# Mutating an antibody Fv against the 10 kDa chaperonin

An aspartate in a loop of the 10 kDa chaperonin, met by an arginine of the heavy chain, marked the site where this antibody Fv was modelled. All structures and effects on binding described here were computed, and are plausible estimates rather than measurements.

Target sequence: MKAIGNYIIVKELHETLTKTKGGLELTEKLKEDIRYRKGKIISSGPDILNKDQKILFDRVAGFPVEFDDNLYKVINIRDVIAVI

Starting Fv: VH: QVQLTESGPGLVAPSQSLSITCTVSGFSLEKYRMHWVRQPPGKGLEWLVVITSDGEVDYNSALKSRLSISKDNSKSQVFLKMNSLQTDDTAMYYCARSLSMDYWGQGTTLTVSS VL: DIELTQSPATLSVTPGDSVSLSCRASQSVDYPLHWYQQKSHESPRLLIKYITMSISGIPSRFSGSGSGTDFTLSINSVETEDFGMYFCQQMKGSSRTFGGGTKLEIK

Here is the predicted structure of the unmutated complex.
């Protein structure tokens, strides 16, 4: 699957459990208010980004795409906040 | 053509264990995750477990202590085991393919009764 | 776990009517919200995936909408073959739950 033009195909990266100093676990629902998500680039239309780079992107942007039993998101380069 | 077929014992006594098999064709278990879902008579659907293409497993937390899942990619078979059966485990048991459960088997009935 | 509440429990309609089936989540659900049809004595069939995505072989009279906690399956001009049960499902994180279902029946 290859991104074209200004589109970027990303796989969202998740932490499903987070422990605090006191041993308390934070769930995915506590993280749901965070606007931005971490993702790994699967394919980039723009040359300034490359496969396997990790990015922060706007979680409400783009569209889900199911491919080979995996969930990806197609976003525009304008939805990329930072390369990490 | 994608096909899924469940097979199991039909009738089992309380406290025994269930073993059911999903046999698939038309796709590879190396490429698709597989789910087990059950439906008690006249009731809704309850998700039980998923096994990913790479063999990672997630269980319904309420049933995790009683469930196990495995697969044999070369035989195109997925296996569900459930221990300590009770009468309220009586249901139709389905296997389903993929993230979105795009294909389902016809189901196999399990009755748990003395 | 995320609970899904479907309403109404039963919807009686005449063929040709247009209907909307509601699915409400106990907390926000991103894109993994799917709709299934189950006719009497049959296995569930996927109708709509990821809220709005159509499935090859499913009539265009079926459509999905919604966001956050409120989701809708719409059937424009119900046909006799559409009667049966309809379930929504969410797959957020490791959580996988089905709604209790809506029965669509002939008036």
């Amino acid at each position: 699957m290859k991104a074209i033009g200004n589109y970027i195909i990303v796989k969202e990266l998740h932490e499903t459990l987070t422990k605090t100093k006191g041993g308390l676990e934070l769930t995915e629902k506590l993280k749901e208010d965070i606007r931005y998500r971490k993702g790994k680039i699967i394919s980039s239309g723009p040359d300034i980004l490359n496969k396997d780079q990790k990015i922060l992107f706007d979680r409400v942007a783009g569209f889900p795409v199911e491919f080979d039993d995996n969930l990806y998101k197609v976003i525009n380069i304008r939805d990329v906040i930072a390369v990490i | 053509q994608v096909q899924l077929t469940e097979s199991g014992p039909g009738l089992v006594a309380p406290s025994q264990s269930l073993s059911i098999t999903c046999t698939v064709s038309g796709f590879s278990l190396e490429k698709y995750r597989m789910h087990w879902v059950r439906q008690p008579p006249g009731k809704g659907l309850e998700w039980l477990v998923v096994i990913t293409s790479d063999g990672e497993v997630d269980y319904n937390s309420a049933l995790k202590s009683r469930l196990s899942i495995s697969k044999d990619n070369s035989k195109s078979q997925v296996f569900l085991k459930m221990n300590s059966l009770q009468t309220d485990d009586t249901a139709m048991y389905y296997c389903a393919r993929s993230l979105s459960m795009d294909y389902w088997g016809q189901g196999t009935t399990l009755t748990v009764s003395s | 776990d995320i609970e899904l509440t479907q309403s109404p429990a039963t919807l009686s309609v005449t063929p040709g009517d247009s209907v909307s089936l509601s699915c409400r989540a106990s907390q926000s659900v991103d894109y993994p919200l799917h709709w299934y049809q189950q006719k009497s004595h049959e296995s569930p069939r996927l109708l709509i995936k990821y809220i709005t995505m159509s499935i090859s072989g499913i009539p265009s009279r079926f459509s999905g909408s919604g966001s956050g906690t409120d989701f809708t399956l719409s059937i424009n001009s119900v046909e006799t073959e559409d009667f049966g049960m309809y379930f929504c499902q969410q797959m957020k994180g490791s959580s996988r739950t089905f709604g209790g279902g809506t029965k669509l029946e002939i008036k």

Numbering runs sequentially along each chain. Binder residues are labelled heavy or light, and all others, including that aspartate, D69, belong to the target. Each mutant was built from and compared with the best design so far, called the reference.

## Light Y50→F

Light Y50, in CDR-L2, lay against P64, E66 and L71. With phenylalanine there, predicted binding was weaker. The ring kept those neighbours, while heavy S100 gained a backbone hydrogen bond to E66 and heavy L99 lost its packing with D69. The missing hydroxyl may have suited the acidic E66, although the contacts did not establish this.

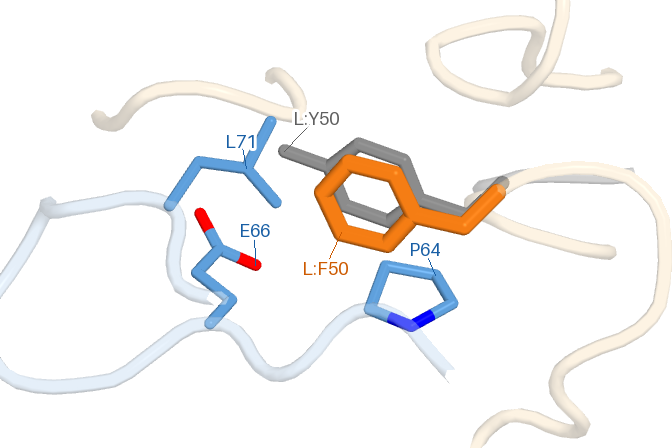
Light Y50→F beside P64, E66 and L71, with the old side chain gray, the new one orange and target residues blue. Dashes in these pictures mark polar contacts in a single prediction; the text goes by what most predictions agree on, which may be fewer bonds.

## Light T52→N

Light T52, also in CDR-L2, had no stable contact with the target. Asparagine left predicted affinity essentially unchanged. It too made no lasting contact, and a new approach of light K92 to the like-charged R37 carried no evident cost.

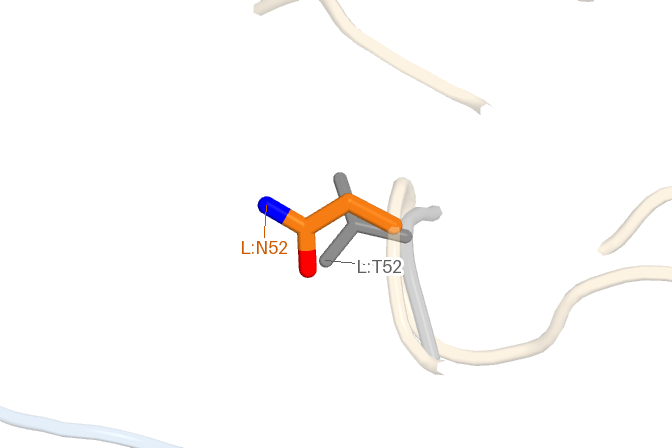
Light T52→N, with no target residue near enough to draw.

## Heavy S98→G

Heavy S98, in CDR-H3, only grazed E66 and D69. The predicted effect of glycine was neutral. It still brushed D69, and the serine side chain had apparently contributed little.

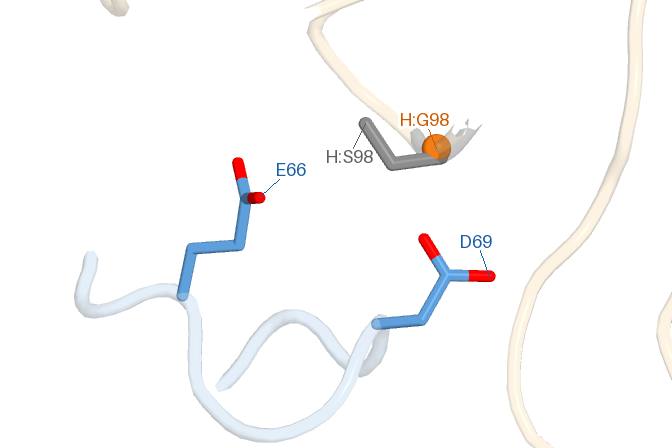
Heavy S98→G near E66 and D69.

## Heavy Y32→H and R33→D

In CDR-H1, heavy Y32 rested against D69, while heavy R33 held it through a salt bridge and hydrogen bonds involving both backbones. Predicted binding of the double mutant was far weaker, and the complex could not be placed reliably. A carboxylate facing D69 would plausibly repel it, though the two mutations were not separated.

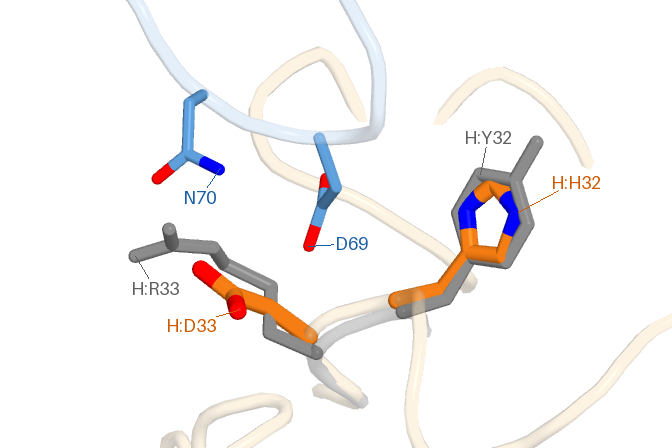
Heavy Y32→H and R33→D, superimposed on the reference pose, with D69 and N70.

## Heavy R33→K, heavy L99→E and light K49→L

Besides the hold of heavy R33 on D69, this mutant altered heavy L99, which lay among E66, D69, N70 and L71, and the framework residue light K49, which formed a salt bridge with E66. The predicted effect was strongly negative, leaving no trustworthy pose. Lysine preserved the charge at heavy 33, but the other mutations added an acid and removed a base beside an acidic patch, so any of the three could have contributed.

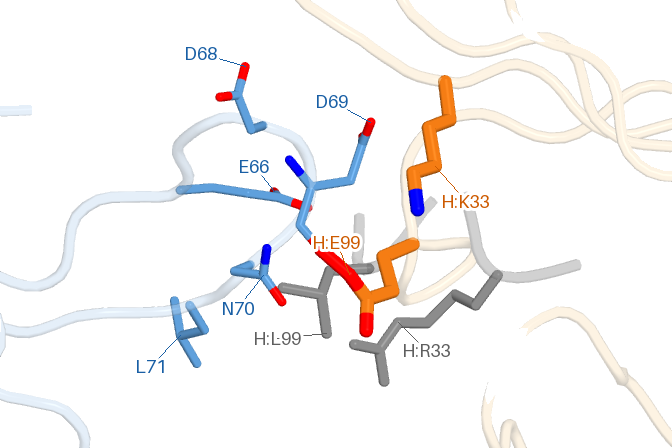
Heavy L99→E and R33→K with E66, D68, D69, N70 and L71.

## Heavy R33→V

Here the arginine paired with D69 was replaced on its own. Valine was expected to reduce affinity sharply, and the binding mode became uncertain. Although valine retains the backbone groups, it has neither charge nor reach, which suggested that the arginine side chain anchored the interface.

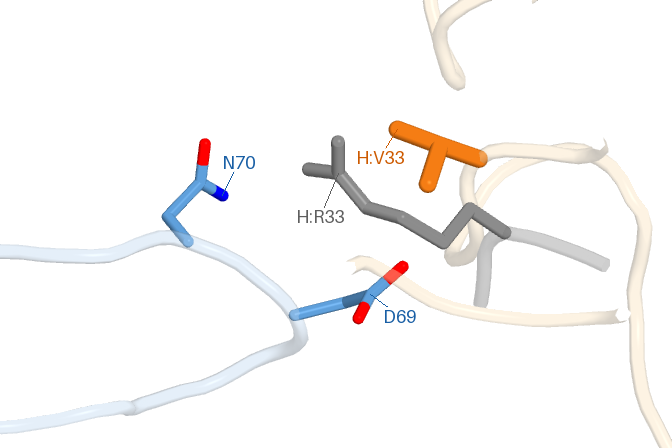
Heavy R33→V beside D69 and N70.

## Heavy Y32→F, heavy R33→P and light Y50→F

The two heavy residues had contacted D69, and light Y50 had covered P64, E66 and L71. Predicted binding was again much weaker, without a dependable pose. Proline lacks both a positive charge and a backbone NH, making it a likely culprit, but light Y50→F had also been unfavourable alone.

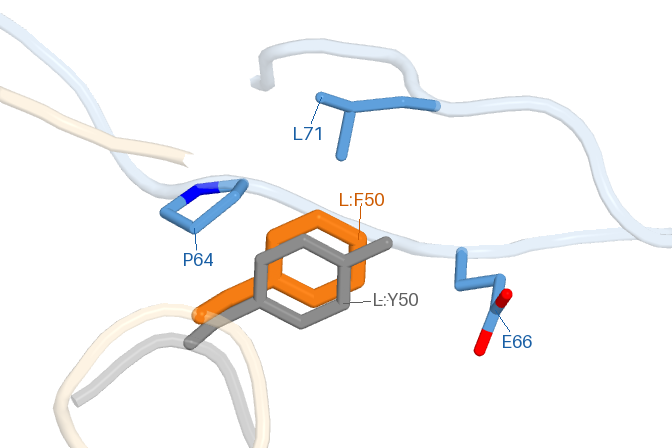
Light Y50→F with P64, E66 and L71.

## Heavy R33→H, heavy S100→K and light M53→L

Heavy R33 had gripped D69, heavy S100 had skimmed E66, and light M53 had leaned on P64. Together the mutations were expected to reduce affinity, and no convincing arrangement emerged. Histidine, shorter and mostly uncharged, was probably a poor partner for D69, though its share of the loss was unknown.

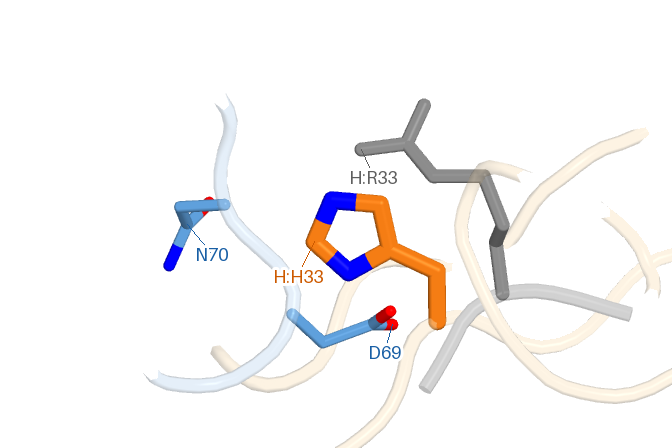
Heavy R33→H beside D69 and N70.

## Heavy L99→I

Heavy L99, in CDR-H3, touched E66, D69, N70 and L71, and its backbone was hydrogen bonded to D69. Isoleucine gave stronger predicted binding, and this mutant became the reference. All those contacts persisted, and heavy R33 gained a hydrogen bond to N70. Branching nearer the backbone may have steadied the loop while preserving a hydrophobic partner for L71.

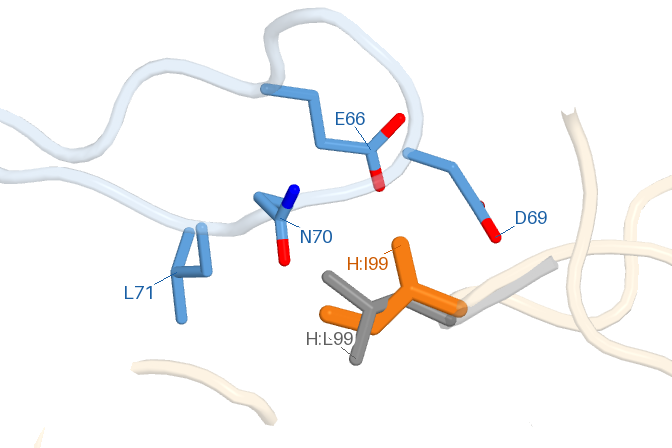
Heavy L99→I among E66, D69, N70 and L71.

## Light G93→Q

Light G93, in CDR-L3, made glancing contact with H14. Glutamine made no appreciable difference to predicted affinity and was not retained. The longer side chain found no regular partner, consistent with a peripheral position.

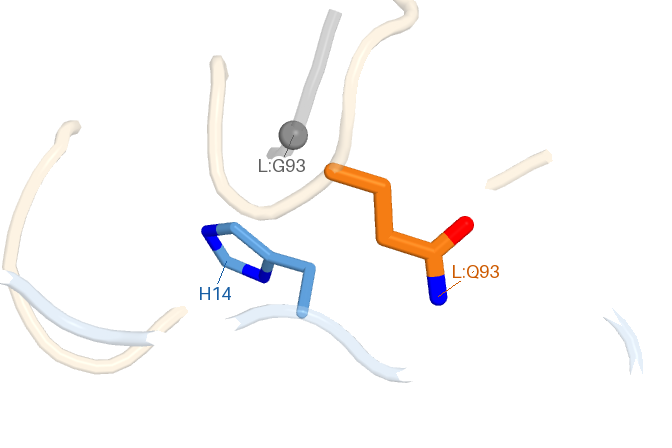
Light G93→Q near H14.

## Heavy E56→K, light P32→H and light M53→Q

Heavy E56, in CDR-H2, had no lasting contact, light P32 brushed L71, and light M53 lay against P64. The predicted effect was positive, and all three mutations were carried forward.

Light Q53 formed a hydrogen bond to the backbone of P64, while light H32 remained marginal and heavy K56 stayed clear of the target. Heavy R33 gained packing with D69, as did light Y31 with E12. Lost were the bond from heavy R33 to N70, the contact of heavy I99 with E66, and a salt bridge between light D30 and R59. The new hydrogen bond and a more positive charge facing an acidic site were both plausible causes, but neither was isolated.

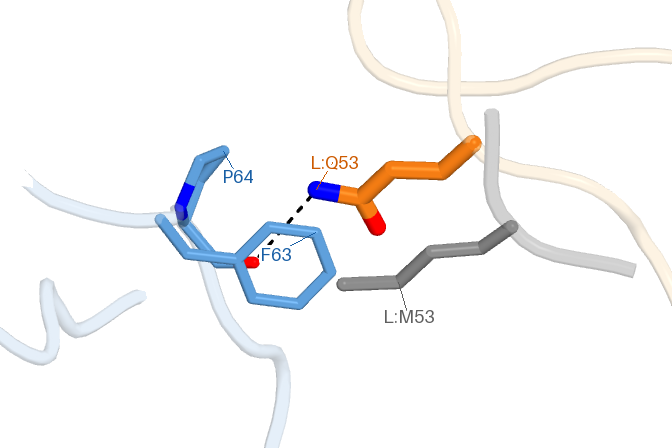
Light M53→Q beside F63 and P64.

## Heavy S98→T and light D30→E

Heavy S98 grazed D69, while light D30, in CDR-L1, formed a salt bridge with R37 but sat close to the like-charged E12. The pair was expected to enhance affinity and entered the reference.

Light E30 kept the bridge without the close approach to E12, perhaps owing to its extra length. Heavy T98 brushed E66, heavy Y32 settled against D68, and heavy I99 regained E66, although light K49 lost its salt bridge there. Either mutation could have produced the gain.

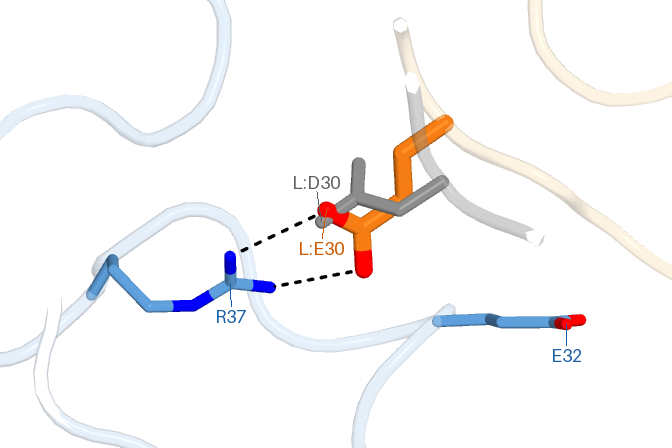
Light D30→E with E32 and R37.

## Heavy V57→K

Heavy V57, in CDR-H2, had no persistent target contact. With lysine, predicted binding stayed about level, and the reference stood. The new side chain also found no partner, so added positive charge was evidently not sufficient in itself.

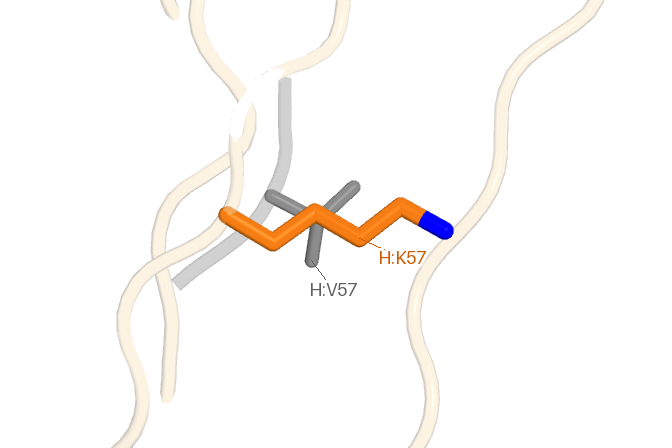
Heavy V57→K, with no target residue in drawing range.

## Light S28→Y, Y31→I and K92→R

Light S28 skimmed E32, and light K92 by then had no stable contact. Light Y31 lay against E12, P64 and K73 and was hydrogen bonded to E12. The predicted effect of the three mutations was negative.

Light Y28 reached E32 and hydrogen bonded to R59, and light R92 formed a salt bridge with E28 while nearing the like-charged R37. Light I31, however, retained only P64. Losing the tyrosine's ring and hydroxyl may have outweighed the new contacts, though this was not tested alone.

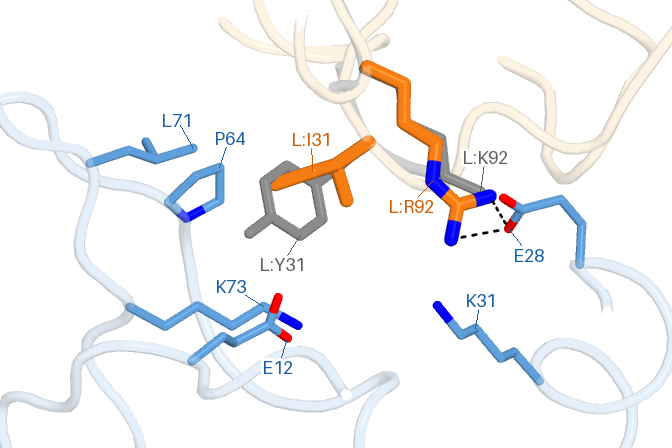
Light Y31→I and K92→R with E12, E28, K31, P64, L71 and K73.

## Heavy Y32→G and light K92→R

Heavy Y32 rested on D68, and light K92 lacked a regular partner. Predicted affinity hardly moved, and neither mutation was kept. Heavy G32 merely brushed D69 and light R92 made no lasting contact, suggesting that this aromatic ring was dispensable.

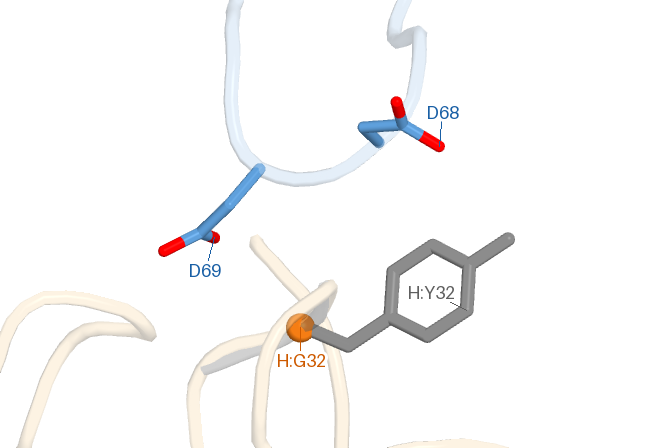
Heavy Y32→G near D68 and D69.

## The resulting design

The best design carried heavy E56→K, S98→T and L99→I, with light D30→E, P32→H and M53→Q. Its predicted binding was far stronger than that of the starting Fv, although the modelled interface was only moderately confident.

Final Fv: VH: QVQLTESGPGLVAPSQSLSITCTVSGFSLEKYRMHWVRQPPGKGLEWLVVITSDGKVDYNSALKSRLSISKDNSKSQVFLKMNSLQTDDTAMYYCARTISMDYWGQGTTLTVSS VL: DIELTQSPATLSVTPGDSVSLSCRASQSVEYHLHWYQQKSHESPRLLIKYITQSISGIPSRFSGSGSGTDFTLSINSVETEDFGMYFCQQMKGSSRTFGGGTKLEIK

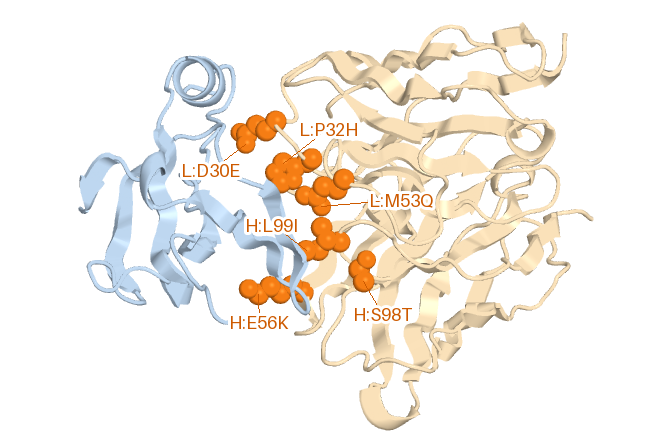
The final complex, with the target pale blue, the binder pale orange and side chains differing from the start as orange spheres.

## What the predictions favoured

Above all, the predictions favoured arginine at heavy 33 opposite D69, which was also hydrogen bonded by heavy S53 and the backbone of heavy K31. The neighbouring patch of P64, E66 and L71 suited side chains combining packing with hydrogen bonding: isoleucine at heavy 99, tyrosine at light 50 and, in the final model, serine at heavy 100 bonded to E66. Light Y31 extended this surface to E12 and K73. Glutamine at light 53, for the P64 backbone, and glutamate at light 30, for R37, were favoured only in combination with other mutations.

The changes to avoid were replacing heavy R33, removing the hydroxyl of light Y50 and, less certainly, shortening light Y31 or placing acids against E66 and D69. Single mutations at the margins, at light 52, light 93 and heavy 57, offered no predicted gain.